The binder covered a surface of strands and loops, rich in prolines and aromatic residues, on an NB-ARC domain-containing protein from Sapindales. The target sequence may represent a single domain of that protein. All structures and binding outcomes described here were computed, and none was measured.

Target sequence: MPAFSKIVLVESHFPPTLTHLSLSNTELMEDPMPALEKLPLLQVLKLKQNSYSGRKLTCGSHGFPNLKVLHLKSMLCLEEWTMGIGAMPKLECLIINPCPYLKKMHEQLWCVKSLNKFDCWWPQPELRQKLREFEDKEQCSIQLYPYGI

Starting binder sequence: NEEEEEEEENMSFKDRKNLAELLKEAKKIFKDFKKLVKKKGKLSKKTVKEFIEKLADLYINKVKKIKSDLNRANKVARKMVAFMKKHVQ

Backbone model:
């Protein structure tokens, strides 16, 4: 059991001027997004290996008001990511590399008009199918590595 | 380079063993691909797709077993896939 399993992040743990945050090996058991989504100037968020061990990530309505870049990297337990209305209104770049158990992404992601780069590395077949359906519906190009010749 | 060094430094013994097995199996797939290229030059789109999917299935199944970040292994896979894509007829 990691020493940090009881840590719950709160907004006050971070300076309000923070623009870039990368979490790695923090071994959080609780979803960090409720605290992080409130950071008013956060532009880049990277959740890397062993940062969070839960199966669900959330994003509340209007969360992450200035976020431009989101990386979900080696999130080995993540199965589902949900978003509230108006979340991540400025998101430009989404990279998933890899999230081997991720199989469900919320429809509100399709409402993010600013998104112009969406790369998903090594998606499991179920996620790959869902991302292709999204791409067809929303005219958003998703790069599914290593596929596509 | 710095991420690759950090990755190795933080890797557990179990993860190192699983990574070595992943790279060994990936190299075998790539070796088989290179043998076909040496024999035939460019390969059909179907054949290249089959090799890419074989490599992808290997990576998908192995990343579930490795808790460490796989930046170096992903770089190796990217180079192999790029080589494969260059040899489509």
């Amino acid at each position: 059991m990691p020493a940090f399993s009881k840590i719950v992040l709160v907004e006050s743990h971070f300076p309000p001027t923070l623009t870039h945050l990368s979490l790695s090996n923090t071994e959080l058991m609780e979803d960090p997004m409720p605290a992080l989504e409130k950071l008013p100037l956060l532009q880049v968020l990277k959740l890397k290996q062993n940062s969070y061990s839960g199966r669900k990530l959330t994003c509340g309505s209007h969360g992450f008001p200035n976020l431009k870049v989101l990386h979900l990297k080696s999130m080995l337990c993540l199965e589902e990511w949900t978003m509230g209305i108006g979340a991540m209104p400025k998101l430009e770049c989404l990279i998933i590399n890899p999230c081997p158990y991720l199989k469900k992404m919320h429809e509100q992601l399709w409402c993010v008009k600013s998104l112009n780069k969406f790369d998903c590395w090594w998606p499991q077949p179920e996620l790959r199918q869902k991302l292709r359906e999204f791409e067809d519906k929303e005219q958003c190009s998703i790069q599914l590595y290593p596929y596509g010749i | 380079n710095e991420e690759e060094e950090e990755e190795e430094e933080n890797m557990s013994f179990k993860d190192r063993k699983n990574l070595a097995e992943l790279l060994k199996e990936a190299k075998k797939i790539f070796k088989d691909f290179k043998k076909l290229v040496k024999k035939k030059g460019k390969l059909s789109k179907k054949t290249v797709k089959e090799f890419i999917e074989k490599l992808a299935d290997l990576y998908i199944n192995k990343v579930k077993k490795i808790k460490s970040d796989l930046n170096r292994a992903n770089k190796v896979a990217r180079k192999m896939v790029a080589f494969m894509k260059k040899h489509v007829q």

The starting design, an 89-residue minibinder, faced the target with its second and third helices. Helix 2 ran from the target's C-terminal Ile149 past Trp122 to Pro100 and Tyr101, while helix 3 ran back from Lys73 and Asn97 toward Pro146 and Gly148. Each replacement was made in the incumbent, the best design up to that point, and compared with it.

## Design 1: K45F

Against the incumbent, K45F was predicted to bind more weakly. The binder's Lys45, in helix 2, had packed against target Ile149. Phenylalanine might seem a natural partner for isoleucine, but the variant could not be placed reliably on the target, so the cause remained uncertain. The starting design was retained.

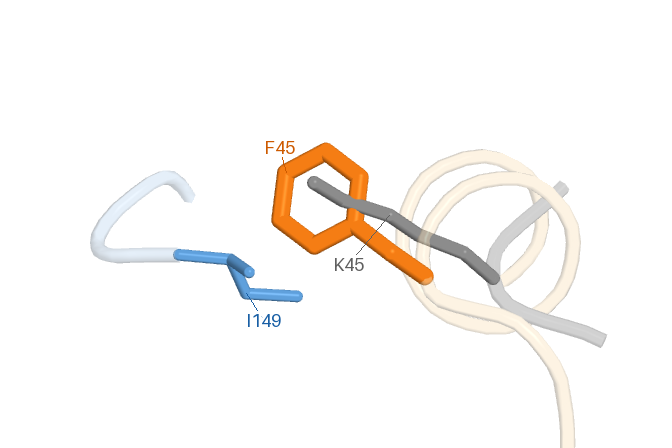
K45F beside target Ile149, with the old side chain in gray, the new one in orange and the target in blue. In every panel, a dashed line is a polar contact in that particular model; the text follows the consensus of the predictions, so the two can differ.

## Design 2: Y59M

For Y59M, predicted binding rose sharply. Both side chains at this helix 2 position lay against target Trp122, but flexible methionine may have fitted the indole better than a rigid ring. Elsewhere, binder Lys64 gained a hydrogen bond to target Gln124 and binder Leu70 reached target Ser74, while a salt bridge and a hydrogen bond to target Lys73 were lost. This design became the incumbent.

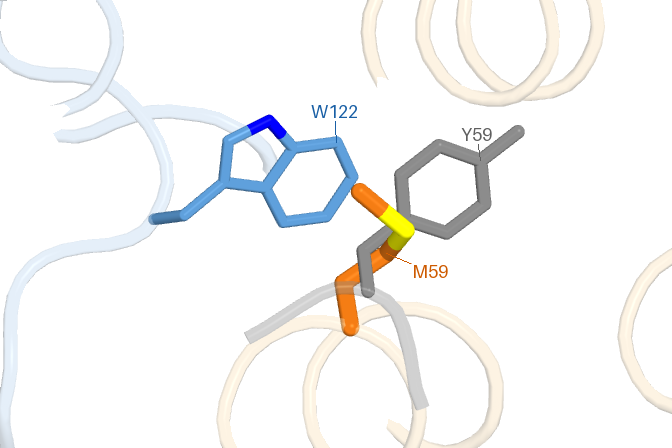
Y59M beside target Trp122.

## Design 3: L70M

Taken alone, L70M may well bind far less tightly than the incumbent. The binder's Leu70, in helix 3, had rested on target Ser74, Leu76 and Pro98. Methionine kept these partners and added Pro100, although binder Lys64 parted from target Gln124. Leucine's compact, branched shape perhaps mattered more than extra reach, and it was kept.

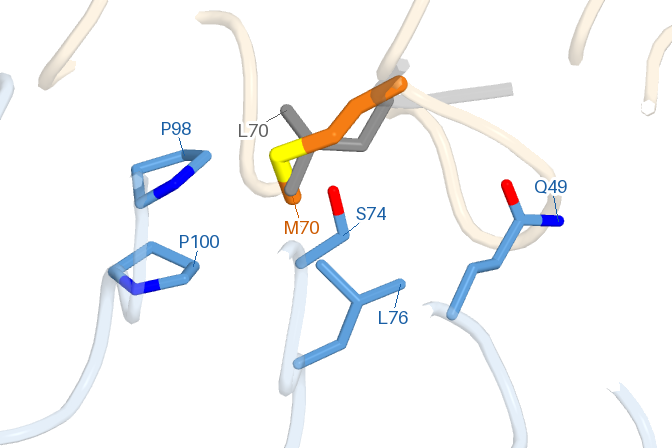
L70M with target Gln49, Ser74, Leu76, Pro98 and Pro100.

## Design 4: A56R

Compared with the incumbent, A56R bound more weakly in the prediction. The binder's Ala56, in helix 2, had nestled against target Trp122, Pro146 and Tyr147. Arginine instead hydrogen-bonded to the backbone of target Pro100, Trp122 and Pro123, and approached the like charge of target Arg128. The binder shifted, gaining a salt bridge from Glu53 to that arginine but pulling Ile60 off target Trp122. The site probably lacked room for a long side chain, and alanine stayed.

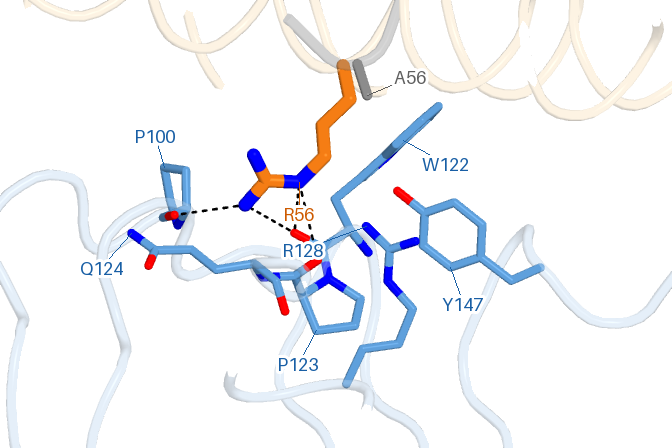
A56R with target Pro100, Trp122, Pro123, Gln124, Arg128 and Tyr147, the old binder overlaid on the new pose.

## Design 5: N74D

With N74D, computed binding fell steeply. The binder's Asn74, in helix 3, had formed hydrogen bonds with target Asn97 and Trp122, whereas aspartate held only Trp122. An amide can both donate and accept hydrogen bonds, but a carboxylate only accepts them and is costly to shield from water, which may explain the decline. The replacement was dropped.

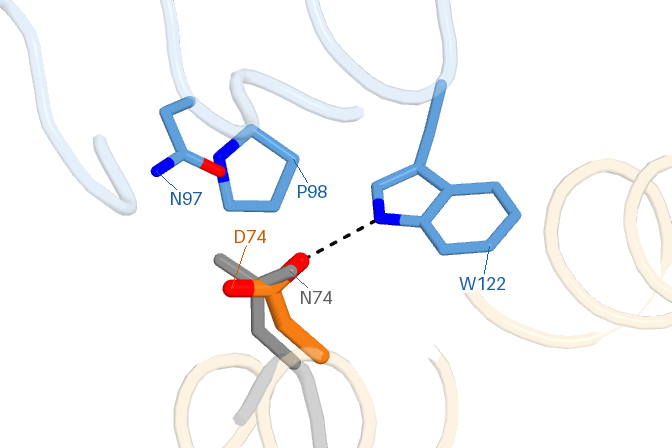
N74D with target Asn97, Pro98 and Trp122.

## Design 6: K85L

The K85L variant was expected to hold the target less tightly than the incumbent. The binder's Lys85, in helix 3, had donated hydrogen bonds to the backbone of target Pro146 and Gly148. Leucine, which has no side-chain donor, packed on target Ile149 instead, and binder Val88 lost its contact there. Nonpolar packing apparently did not compensate, so lysine remained.

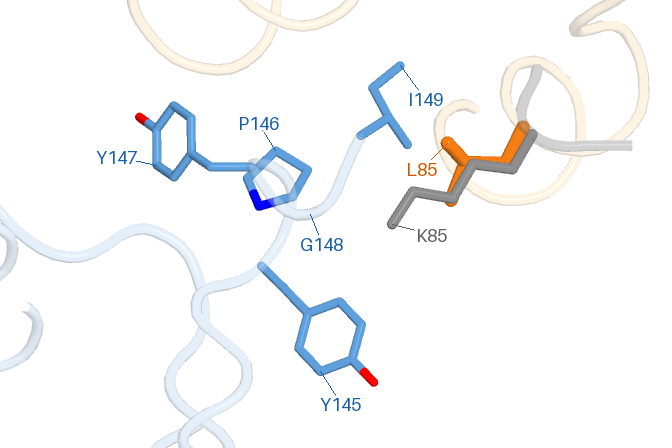
K85L with target residues Tyr145 through Ile149.

## Design 7: L70Y

Relative to the incumbent, L70Y was modelled as a much weaker binder. Tyrosine retained target Leu76 and Pro98 but gave up Ser74, and binder Lys64 left target Gln124, as it had with L70M. A new salt bridge between binder Glu53 and target Arg128 did not offset the decline. Both results suggested a site shaped for leucine, which was again kept.

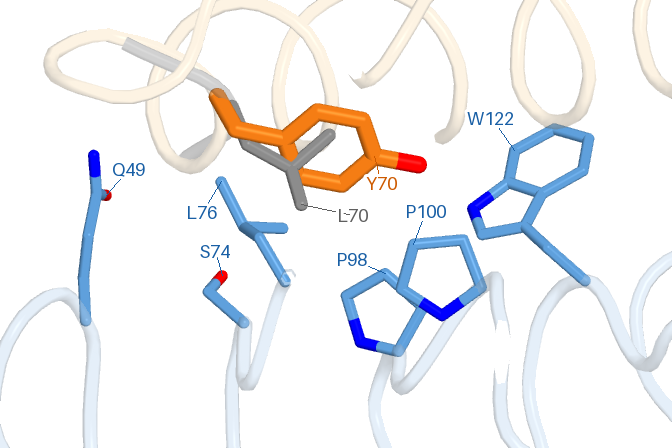
L70Y with target Gln49, Ser74, Leu76, Pro98, Pro100 and Trp122.

## Design 8: V81M

For V81M, predicted binding was far lower. The binder's Val81, in helix 3, had packed on target Pro146. With methionine, no dependable arrangement of the complex emerged, so crowding by the longer side chain was only a possible explanation. The incumbent stood.

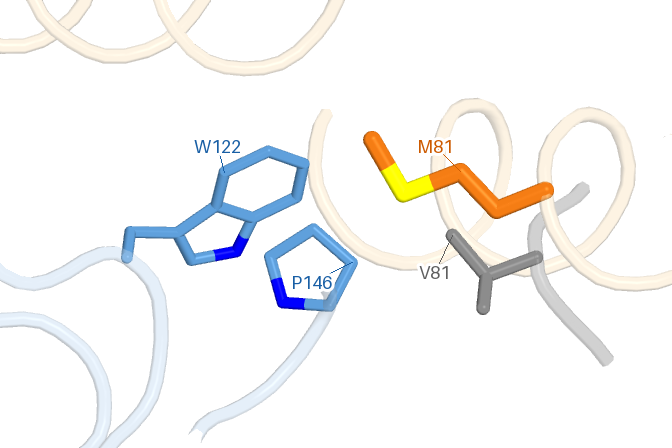
V81M with target Trp122 and Pro146.

## Design 9: V81R

On its own, V81R may well bind much less tightly than the incumbent. Arginine brought both length and charge to the spot where valine had met target Pro146, and the binder's placement was again uncertain. Since uncharged methionine had also fared badly, size seemed the likelier common cause. Valine was retained.

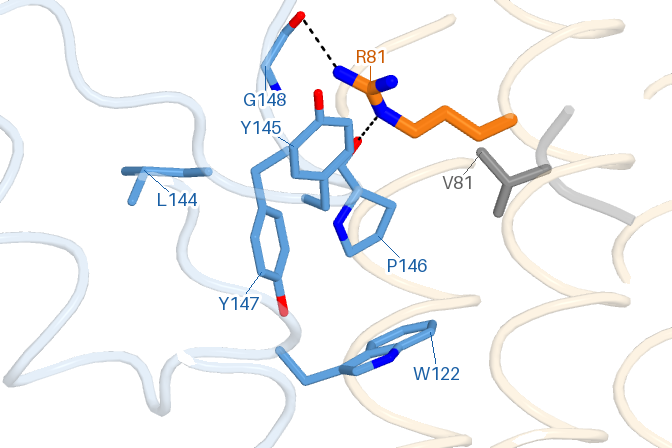
V81R with target Trp122 and residues Leu144 through Gly148.

## Design 10: V63F

Against the incumbent, V63F was predicted to bind more tightly. The binder's Val63, in helix 2, had reached only target Pro100, whereas phenylalanine spanned Pro98, Pro100 and Trp122. Aromatic rings pack well against proline and tryptophan, and this one probably filled space that valine had left open. The gain came despite the loss of the hydrogen bond from binder Lys64 to target Gln124. This design, carrying Y59M+V63F, became the incumbent.

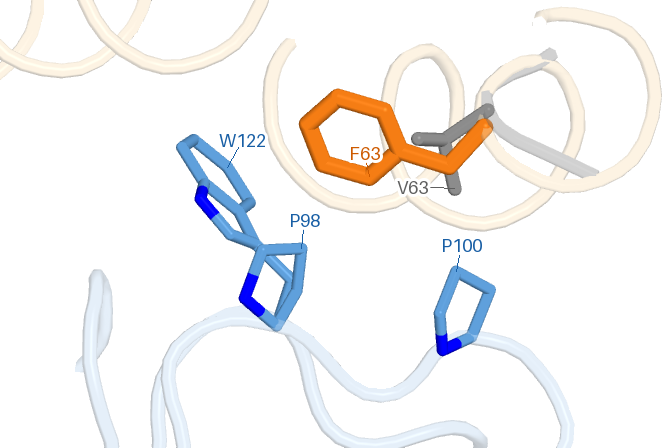
V63F with target Pro98, Pro100 and Trp122.

## Design 11: R78N

With R78N, computed binding went down. The binder's Arg78, in helix 3, had lain against target Trp121. Asparagine kept that contact and added target Tyr145, so the contacts alone did not explain the result. A long, positively charged side chain may have suited the tryptophan ring better. Arginine stayed.

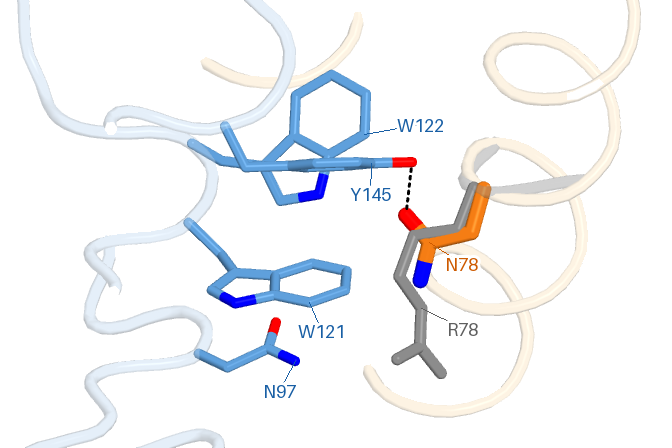
R78N with target Asn97, Trp121, Trp122 and Tyr145.

## Design 12: R78K

Taken alone, R78K may well bind about as tightly as the incumbent. Lysine preserved the packing on target Trp121 and added a hydrogen bond to target Asn97, while binder Ile52 lost touch with target Ile149. The result was consistent with a preference for length and positive charge here, but the replacement was not adopted.

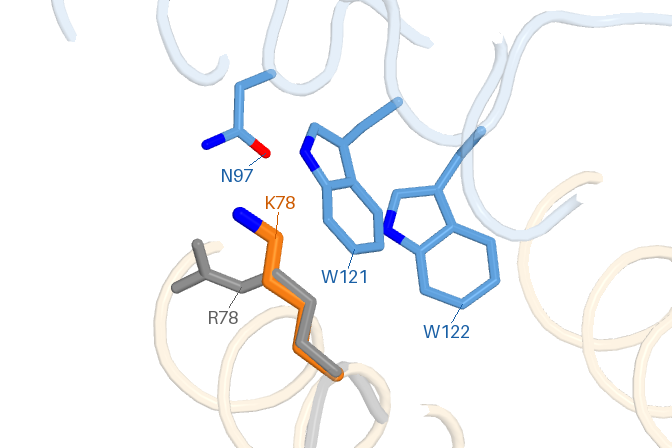
R78K with target Asn97, Trp121 and Trp122.

## Design 13: K49E

The K49E variant and the incumbent were predicted to bind about equally. At this helix 2 position, glutamate packed on target Ile149 as lysine had. The contact presumably relied on the nonpolar stem of either side chain, leaving the charge unimportant. The incumbent was unchanged.

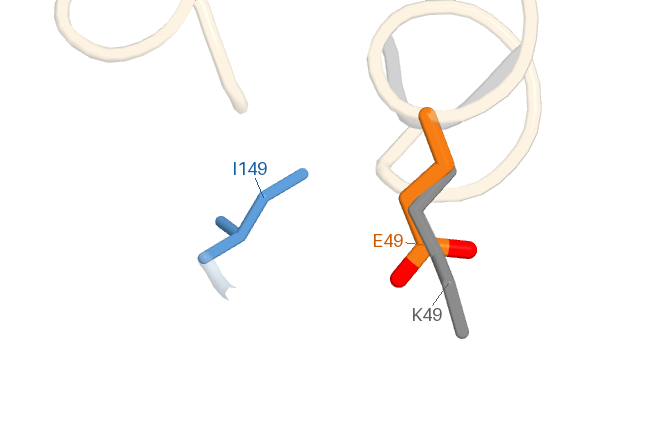
K49E beside target Ile149.

## Design 14: K85Q

For K85Q, modelled binding decreased. Glutamine only grazed target Pro146 and Ile149 and did not reproduce lysine's hydrogen bonds to the target backbone. Together with K85L, this suggested that polarity was not enough and that lysine's reach and charged amino group mattered. The replacement was discarded.

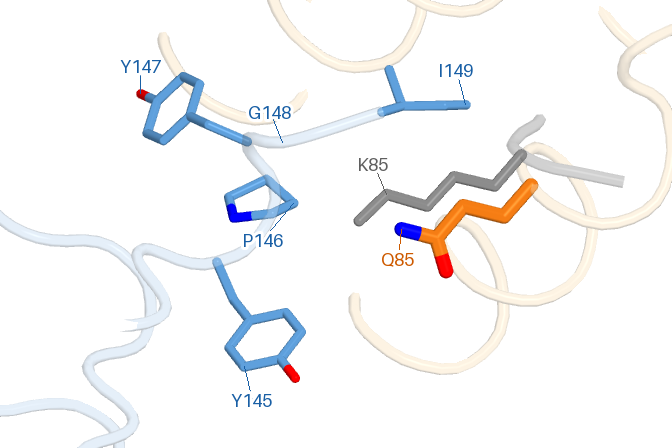
K85Q with target residues Tyr145 through Ile149.

## Design 15: K64L

The K64L variant was expected to bind less tightly than the incumbent. Like the binder's Lys64, at the end of helix 2, leucine packed on target Pro100 and Tyr101 and kept a backbone hydrogen bond to Tyr101. Elsewhere, binder Ile52 left target Ile149 and binder Leu70 left target Pro98, so the cost may have been indirect. Lysine was kept.

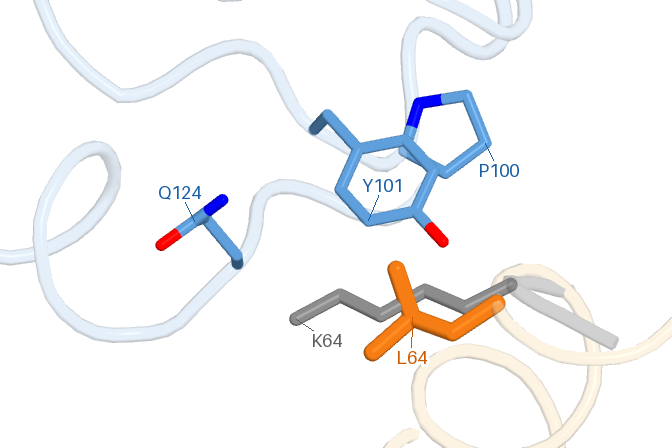
K64L with target Pro100, Tyr101 and Gln124.

## Design 16: K67N

Compared with the incumbent, K67N gave weaker predicted binding. The binder's Lys67, in the loop between helices 2 and 3, had only brushed target Gln49 and Leu76, while asparagine packed on Leu76. The contacts offered no clear reason for the decline, and the replacement was not carried forward.

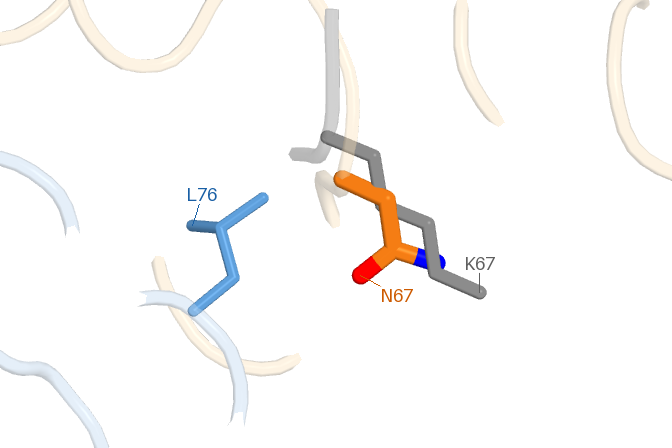
K67N beside target Leu76.

## Design 17: N71D

With N71D, computed binding was essentially flat. The binder's Asn71, early in helix 3, had hydrogen-bonded to target Gln49 and Ser74. Aspartate kept both partners, with the bond to Gln49 now involving backbone, while binder Lys49 and Ile52 slipped off target Ile149. The preserved bonds may explain why this position tolerated an acid when binder position 74 had not. Asparagine stayed.

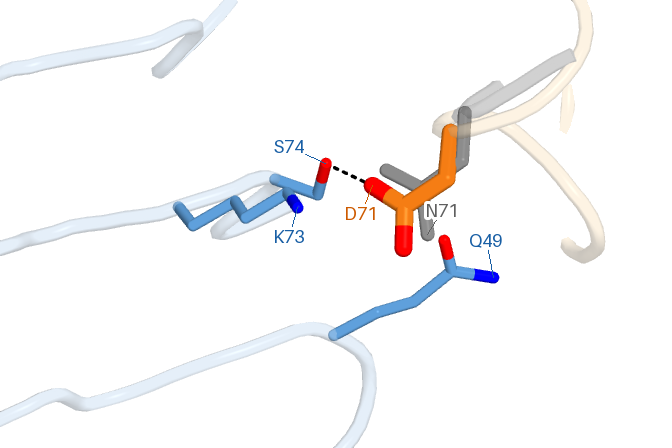
N71D with target Gln49, Lys73 and Ser74.

## Design 18: L55K

By itself, L55K may well bind far less tightly than the incumbent. The binder's Leu55, in helix 2, had made only glancing contact with target Trp122, and the lysine variant yielded no trustworthy docking geometry. Leucine may have supported the binder's own helix packing, which a charge could disturb, although the contacts did not establish this. It was retained.

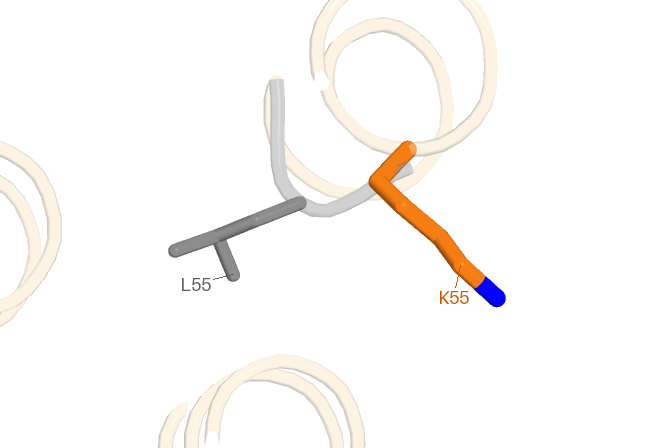
L55K, with no target residue near enough to be drawn.

## Design 19: M59Y

Against the incumbent, M59Y was predicted to bind more weakly. Tyrosine still packed on target Trp122, and binder Val81 gained target Tyr145. However, binder Leu70 lost target Ser74 and Leu76, and binder Asn71 lost its hydrogen bond to target Gln49. The ring may have altered how helix 3 was seated. Methionine was thus favored with either valine or phenylalanine at binder position 63, and it was kept.

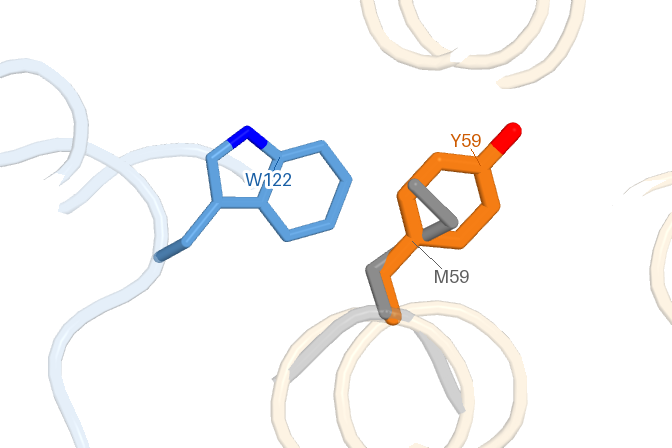
M59Y beside target Trp122.

## The final design and the target's preferences

The best design overall was design 10, carrying Y59M+V63F. It was predicted to bind far better than the starting design, and its interface was modelled with confidence.

Final binder sequence: NEEEEEEEENMSFKDRKNLAELLKEAKKIFKDFKKLVKKKGKLSKKTVKEFIEKLADLMINKFKKIKSDLNRANKVARKMVAFMKKHVQ

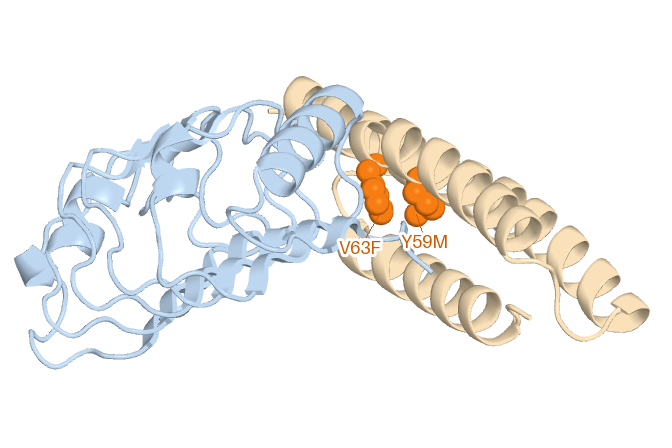
The whole final complex, with the target in pale blue, the binder in pale orange and the side chains changed by Y59M+V63F as orange spheres.

The predictions favored a closely fitted nonpolar core around target Trp122 and the neighboring prolines. On the binder, this meant flexible methionine at 59, phenylalanine at 63, leucine at 70, and small side chains at 56 and 81. Around that core, they favored asparagine at 74 for hydrogen bonds to target Asn97 and Trp122, arginine or lysine at 78 against target Trp121, and lysine at 85 for the backbone of target Pro146 and Gly148. Binder position 49 accepted either charge, and position 71 accepted asparagine or aspartate.

The predictions argued against lengthening binder residues 56, 70 or 81, restoring tyrosine at 59, placing lysine at 55 or aspartate at 74, and removing the long, charged side chains at 78 and 85. The lysines at 45, 64 and 67 also outperformed the single alternative tried at each, for less evident reasons. Added contacts were not in themselves a sign of better predicted binding, which appeared to depend more on how well each side chain fitted its site.